# Mutations in a minibinder against protein N-terminal glutamine amidohydrolase

The target is protein N-terminal glutamine amidohydrolase from Phlebotominae.

Target sequence: MTQDFILFPKIGECSYVSCYCEENVWKLCEQVKKNNPGELPKCYSVFVSNAGRTVPLWRQKAGRGDDKVVIWDYHVFFMHCVGPNRCLVYDLDTTLPFPTYFHKYVTETFRSDLALRPEHH

Starting minibinder sequence: LSLSSLREYRINKKGEITATRATLDEVLNLDDEDDAVHVVEMEVPVPRRGGGVRRVPVRLIIVRPDNDEEEARNAIRQFFDDDDDDFFFFR

Co-folded model of the target and the binder:
Amino acid sequence: MTQDFILFPKIGECSYVSCYCEENVWKLCEQVKKNNPGELPKCYSVFVSNAGRTVPLWRQKAGRGDDKVVIWDYHVFFMHCVGPNRCLVYDLDTTLPFPTYFHKYVTETFRSDLALRPEHH
Amino acid sequence: LSLSSLREYRINKKGEITATRATLDEVLNLDDEDDAVHVVEMEVPVPRRGGGVRRVPVRLIIVRPDNDEEEARNAIRQFFDDDDDDFFFFR
Repeated sequence: MTQDFILFPKIGECSYVSCYCEENVWKLCEQVKKNNPGELPKCYSVFVSNAGRTVPLWRQKAGRGDDKVVIWDYHVFFMHCVGPNRCLVYDLDTTLPFPTYFHKYVTETFRSDLALRPEHH
Repeated sequence: LSLSSLREYRINKKGEITATRATLDEVLNLDDEDDAVHVVEMEVPVPRRGGGVRRVPVRLIIVRPDNDEEEARNAIRQFFDDDDDDFFFFR
């Protein structure tokens, strides 16, 4: 594995306010502008939404039970693309690692079938 | 849920929309400077009461953070018509 540049190696040094995902992402962008401005063109804000404003996300810190699912009206996370098809997600509300590669983040966060085995709880 | 066939919309700075089918890897081709917004649509399976699953549509809206916040809102607003501020940067 090629050594990827990690924008936020210490999650504890990132500003976090629960249920304020836009402000948390905005502050990550401000950290990049201050500390690594050359990386900003490789960074993206990603909004998660639908017309019903009922978005199911798994692996959430605010979620209950083993599947840790929450229904949000929408969600926002930060993404840093370190190379072709190599995008790292920085999501302060997920129980997944900080950061997590985009493919793993999407399959875990939106793959509810893995969380649908109630006989295991 | 299939991640090998997603719908992608690219909205350029003039508000023109291109819609294609894409894989999850293909949606990460984000280096076209003429694109203002990339939208990825997927269907998320959610268990129903009594068995089976309901497919819930979910959009990922990918915007450049160095753009003016108002520019990003305007591009998204054009795509979703009269969508209100609940969709943008505030909960």

All structures and outcomes below are model predictions, and none has been tested by experiment.

1. Q: Suppose we introduce I62M and F89L into the starting binder, our template. What happens to binding? A: Predicted binding stays put, and the template is unchanged. In the binder's fourth strand, I62 lies against target Y44 and V46; methionine keeps V46 and trades Y44 for F102. In the binder's C-terminal tail, leucine at 89 loses the contact with target F47, which binder F88 picks up. Binder R64 also gains a hydrogen bond to target Y44. These exchanges may roughly cancel.

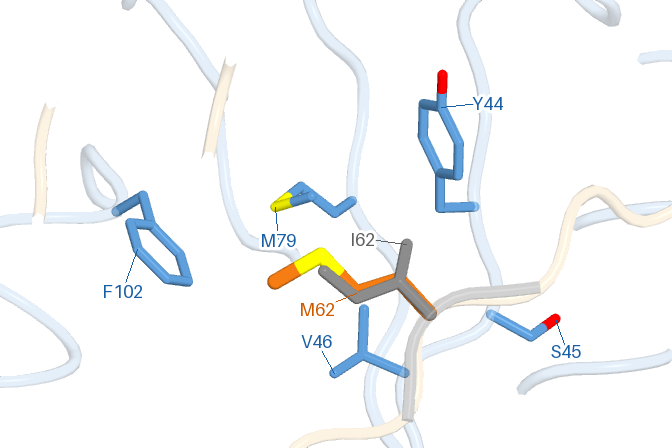
I62M is shown with target Y44, S45, V46, M79 and F102, with the old side chain in gray, the new one in orange and target residues in blue. Throughout, dashed lines are the polar contacts of just the one model drawn; the text counts only contacts that most of the models share.

2. Q: Would R91F be considered an affinity-maturing change? A: No, modelled affinity stays flat, and the mutation is not kept. The binder's last residue, R91, forms a salt bridge with target D73 and both touches and makes a backbone hydrogen bond to target Y74. Phenylalanine gives these up and settles against target F47, which binder F89 leaves. The salt bridge appears to be replaceable.

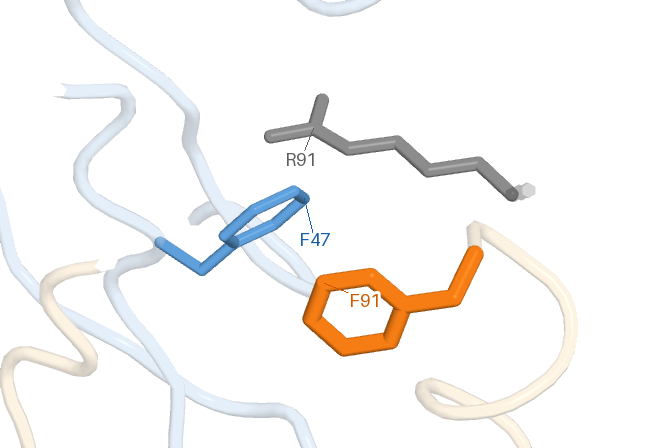
R91F is shown beside target F47, with the old binder laid onto the new pose.

3. Q: Should R91A be considered a gain-of-binding variant? A: No, it is predicted to be neutral, so R91 stays. Alanine loses the links to target D73 and Y74 and finds no lasting partner. Binder F89 leaves target F47 and binder F90 loses its backbone hydrogen bond to target E22, while binder V53 meets target A115. Shedding these tail contacts without a penalty suggests that the end of the chain contributes little.

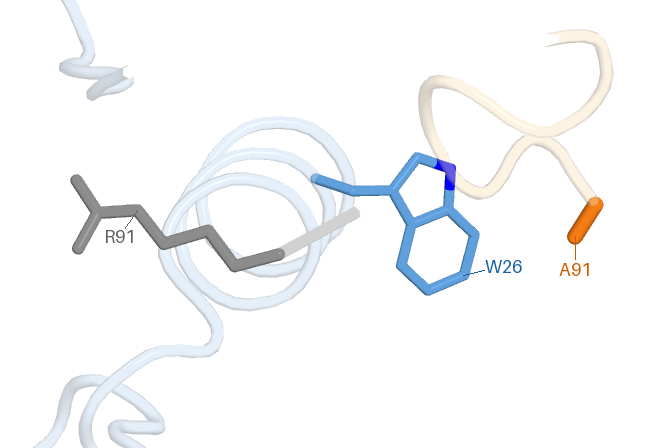
R91A is shown with target W26, with the old binder superimposed on the new pose.

4. Q: What happens to binding if we introduce I62A and F88Y? A: Computed binding holds level, and neither mutation is carried forward. The shorter side chain at strand position 62 still touches target Y44 but no longer reaches V46. In the tail, F88 makes a backbone hydrogen bond to target Y74, whereas tyrosine rests against target R53 and Y74 and hydrogen bonds to the D73 backbone. Among other shifts, binder V27 gains target F102 and binder L28 loses target N85 and C87. Either mutation could be masking the other's effect.

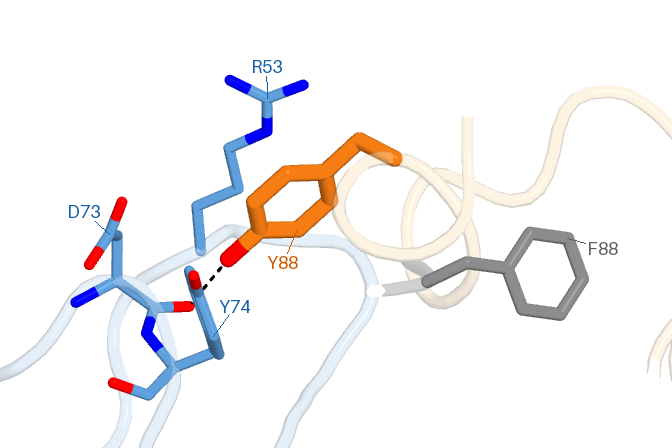
F88Y is shown with target R53, D73 and Y74, with the old binder laid onto the new pose.

5. Q: Would D86K with R91K count as affinity maturation? A: No, predicted affinity stays flat, and the template stands. In the tail, D86 only grazes target R53, but lysine there forms a salt bridge with target D73 and touches Y74. Those are the former partners of binder R91, whose replacement makes no stable contact. Binder F90 also loses its bond to target E22. The salt bridge in effect moves along the tail, which may explain the even result.

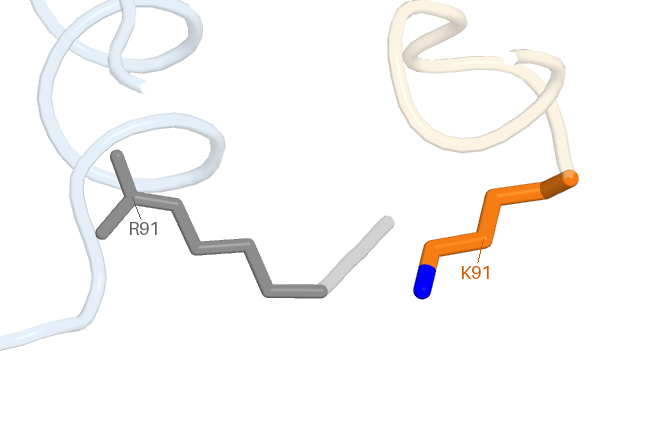
R91K is shown with the old binder overlaid on the new pose and no target residue near enough to draw.

6. Q: Is F88L a gain-of-binding variant? A: No, the model finds it neutral, and F88 is retained. This tail position exchanges a backbone hydrogen bond to target Y74 for a nonpolar contact with target F47. Binder F89 lets go of F47, while binder F87 takes up Y74. The tail's neighbouring hydrophobic residues seem able to stand in for one another.

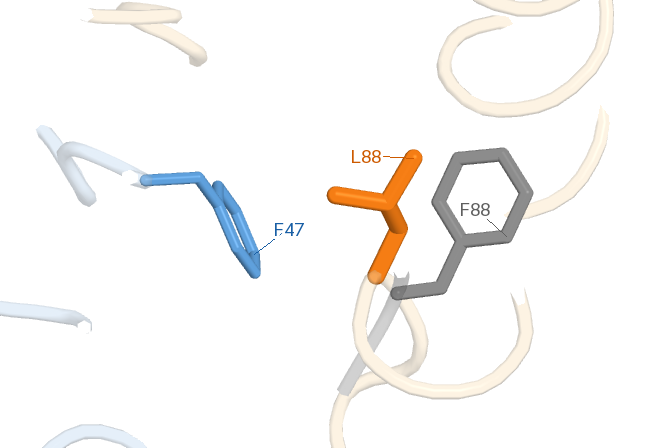
F88L is shown next to target F47.

7. Q: Suppose we introduce E8L and P45L. What happens to binding? A: Predicted binding increases, and this design becomes the template. Position 8, in the first strand, has no steady contact with the target before or after. In the third strand, P45 only brushes target W58, F110 and S112, whereas leucine nestles against target L114, A115 and H120, all helical residues. Binder R55 gains a hydrogen bond to the H120 backbone, and binder V27 and V44 gain target F102 and P56, respectively, although binder M42 loses target V106 and binder V58 loses target F110. Covering a largely nonpolar patch with leucine is a plausible cause, but the mutations arrive together, so neither can take sole credit.

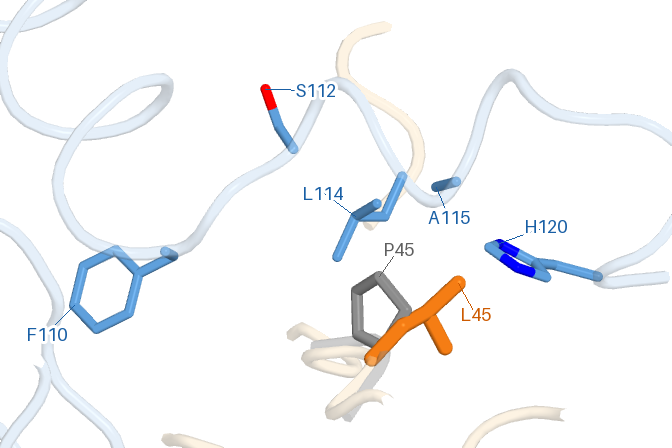
P45L is shown with target F110, S112, L114, A115 and H120.

8. Q: Would L45V be considered an affinity-maturing change? A: No, computed affinity stays flat, so the template keeps L45. Valine reaches the same target residues as leucine, namely L114, A115 and H120, and binder V58 regains target F110. The patch seems content with either branched hydrophobic side chain, and valine is generally well suited to a strand.

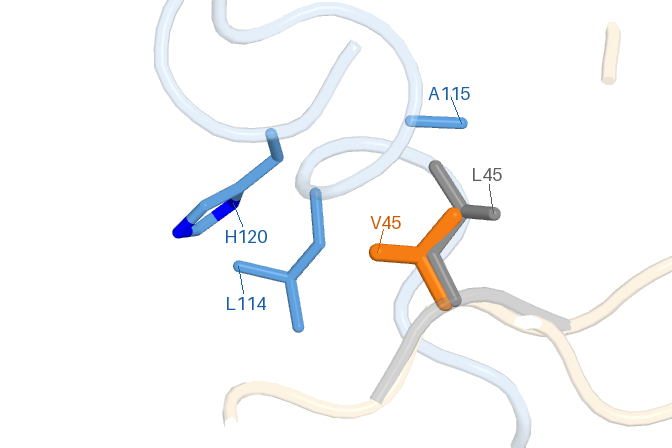
L45V is shown against target L114, A115 and H120.

9. Q: Should P65D be considered a gain-of-binding variant? A: Yes, it is predicted to gain binding, and it joins E8L and P45L in the template. In the loop just after the fourth strand, P65 touches target C29, C43 and Y44. Aspartate keeps those contacts and adds target L40. It also forms a backbone-to-backbone hydrogen bond with target C43, and hydrogen bonds to the backbone of target Y44 and S45 and to the S45 side chain. Nearby, binder R64 and D66 both meet target P41. Proline has no backbone NH to donate and no polar side chain, while aspartate offers both, so the likely benefit is a longer run of hydrogen bonds along the target's strand.

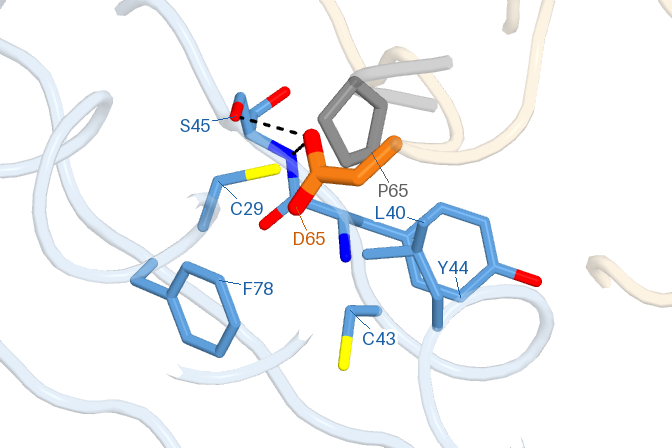
P65D is shown among target C29, L40, C43, Y44, S45 and F78.

10. Q: If we introduce D35V, what happens to binding? A: Binding is expected to stay put, and the mutation is dropped. Neither aspartate nor valine at this binder loop position has a lasting contact with the target. A hydrophobic side chain presumably offers little where it has no target surface to cover.

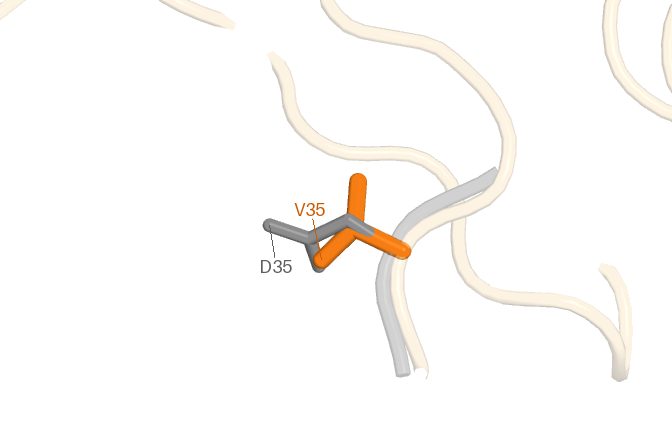
D35V is shown with no target residue close enough to draw.

11. Q: Would R59E with D85N mature affinity? A: No, modelled affinity is about the same, and the template is unchanged. Position 59, in the fourth strand, pairs with target S49 through the backbone, and glutamate preserves that bond. This may be why reversing the charge is tolerated. In the tail, D85 has only a glancing contact with target R53, and asparagine has no steady one. Binder L60 loses target V46 and binder F89 loses target Y74, at no evident cost.

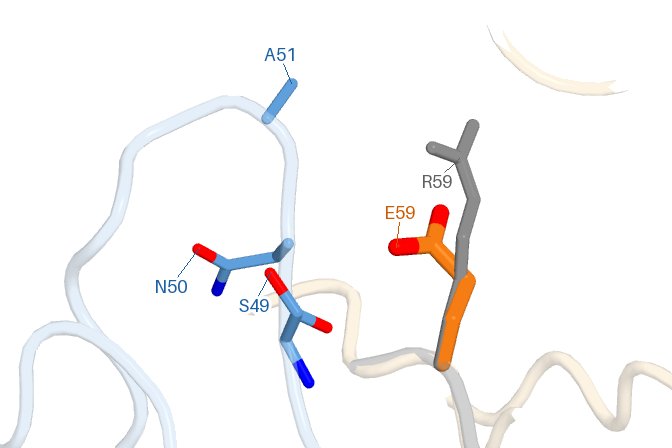
R59E is shown with target S49, N50 and A51.

12. Q: Do T20S and H38S together make a gain-of-binding variant? A: No, the predicted effect is neutral, and neither is kept. The positions lie in the binder's second and third strands, and neither engages the target before or after. Elsewhere, binder V27, L60 and R64 lose touch with target F102, V46 and P41, respectively, which suggests that these particular contacts are not decisive.

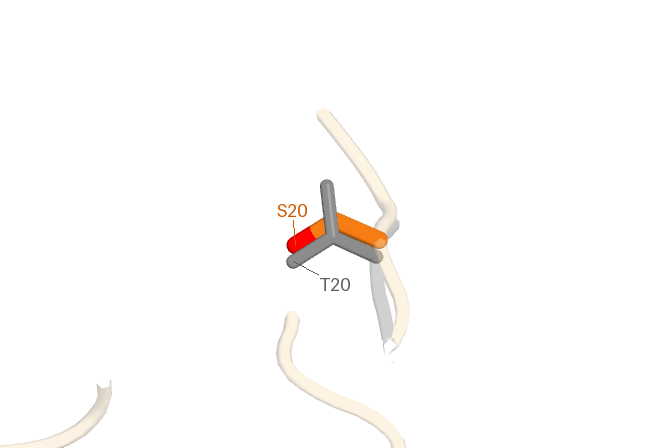
T20S is shown with no target residue in drawing range.

13. Q: Suppose we introduce V63I and D81G. What happens to binding? A: Computed binding stays put, as does the template. In the fourth strand, isoleucine does what valine does, pairing with the backbone of target S45 and leaning on target F47, so its extra carbon seems to add nothing. Loop position 81 has no stable target contact as either residue. Binder R55 loses its hydrogen bond to target H120 without an apparent penalty.

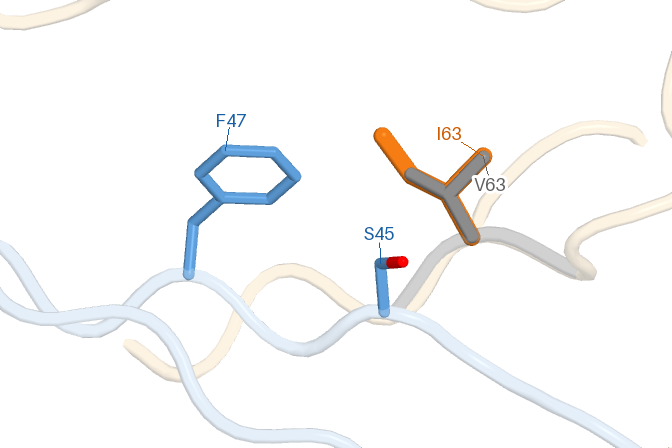
V63I is shown beside target S45 and F47.

14. Q: Would H38S alone be an affinity-maturing change? A: No, predicted affinity stays flat, and H38 remains. As in design 12, neither histidine nor serine at this third-strand position engages the target. Binder V27 and L60 again lose target F102 and V46, and binder F89 loses target Y74. With the mutation now isolated, the histidine appears dispensable.

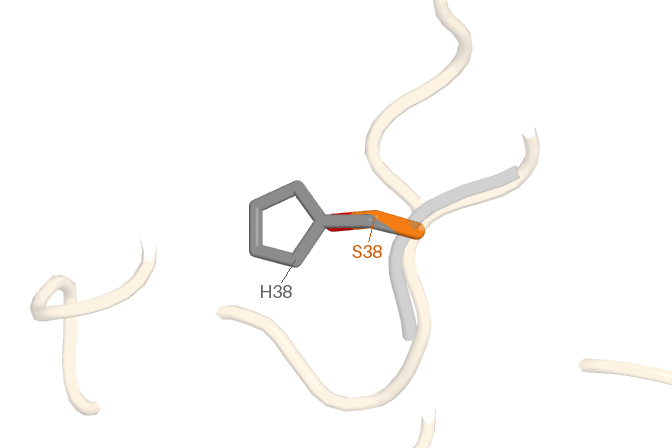
H38S is shown with no target residue near enough to include.

15. Q: Should L30F with L60Y be considered a gain-of-binding variant? A: No, it is predicted to lose binding, and the template keeps both leucines. In the loop after the first helix, L30 touches target Y44 and makes a backbone hydrogen bond to it; phenylalanine keeps the contact but loses the bond. In the fourth strand, L60 sits among target V46, V48, F102 and F110, and tyrosine loses F102. Binder V27, L28 and M42 also part from target F102, N85 and F110, respectively. The larger rings may disturb a close fit, and a hydroxyl may be unwelcome in so nonpolar a site, but the two mutations' effects cannot be separated.

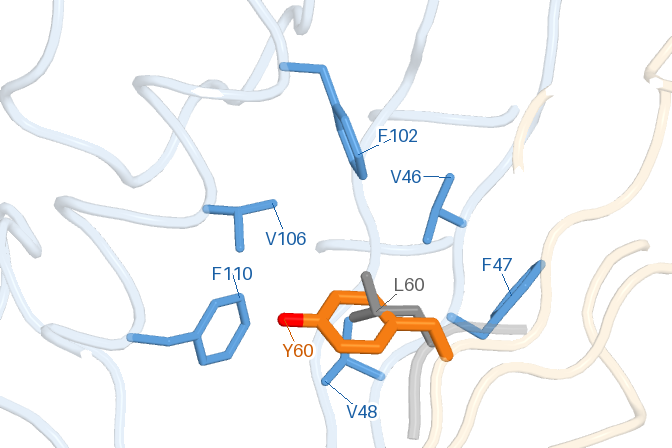
L60Y is shown among target V46, F47, V48, F102, V106 and F110.

16. Q: What happens to binding when we introduce L28N? A: Modelled binding decreases, so L28 stays. From the binder's first helix, leucine reaches target M79, N85, C87 and F102. Asparagine retains all but M79. Binder N29 gains a contact with target P84 and a hydrogen bond to the N85 backbone, and the tail contacts shuffle, yet these do not make up the loss. Placing a polar amide against methionine, cysteine and phenylalanine probably sacrifices hydrophobic burial and strips the amide of water.

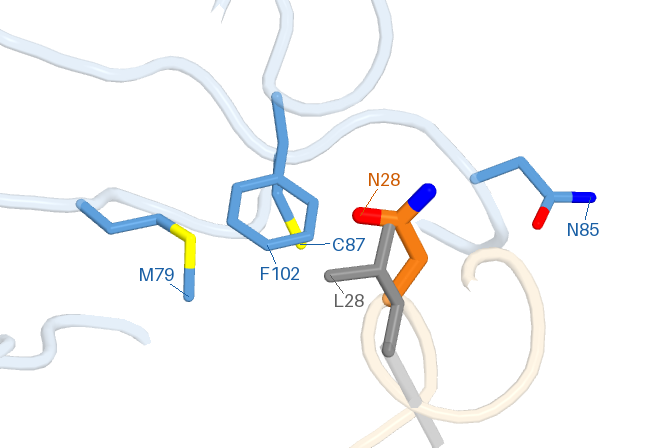
L28N is shown with target M79, N85, C87 and F102.

17. Q: Would L28K with L30R be considered an affinity-maturing change? A: No, it erodes predicted affinity, and neither mutation is adopted. Lysine at helix position 28 keeps target M79 and C87, adds C81 and Y44, and hydrogen bonds to Y44, but gives up N85 and F102. Arginine at loop position 30 loses both leucine's contact with target Y44 and its backbone hydrogen bond. Either mutation could be responsible, though the result fits the idea from design 16 that this surface prefers nonpolar partners.

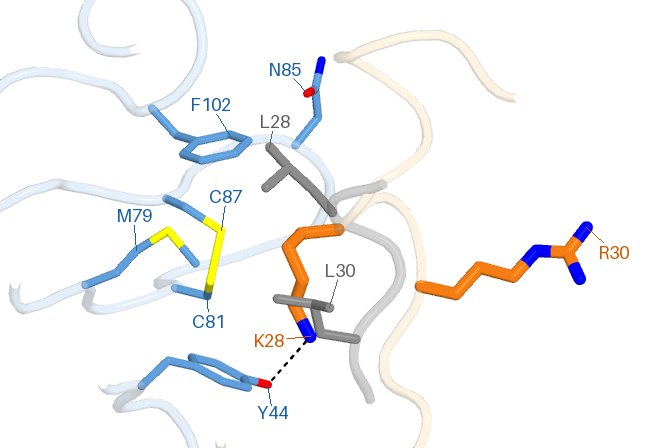
L28K and L30R are shown with target Y44, M79, C81, N85, C87 and F102.

The best overall is design 9, carrying E8L, P45L and P65D. It is predicted to bind far better than the starting binder, and its interface is modelled with confidence.

Final sequence: LSLSSLRLYRINKKGEITATRATLDEVLNLDDEDDAVHVVEMEVLVPRRGGGVRRVPVRLIIVRDDNDEEEARNAIRQFFDDDDDDFFFFR

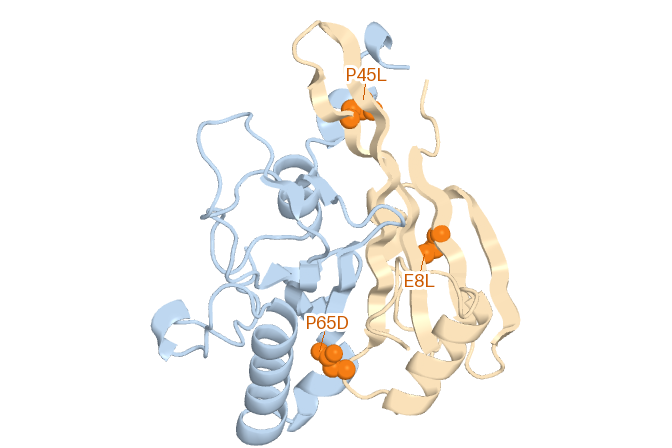
The whole final complex is shown with the target in pale blue, the binder in pale orange and the side chains that differ from the start as orange spheres.

What does this target want from a binder? The predictions favor a strand paired with the target's own, with binder R59, I61 and V63 bonded through the backbone to target S49, F47 and S45. Aspartate at binder position 65 extends that pairing to target C43 and is the only mutation that improves predicted binding on its own.

Beside the strand, the predictions favor aliphatic side chains: binder L24, L28 and L60 around target F102, binder L30 on target Y44, and binder M42 and V44 on target F110. Leucine or valine at binder position 45, each seen only alongside E8L, covers target L114, A115 and H120.

The changes they disfavor are asparagine at binder position 28, positive charges at 28 and 30 together, and aromatic rings at 30 and 60 together. The mutations tried in the tail mostly move contacts around and bring no predicted gain.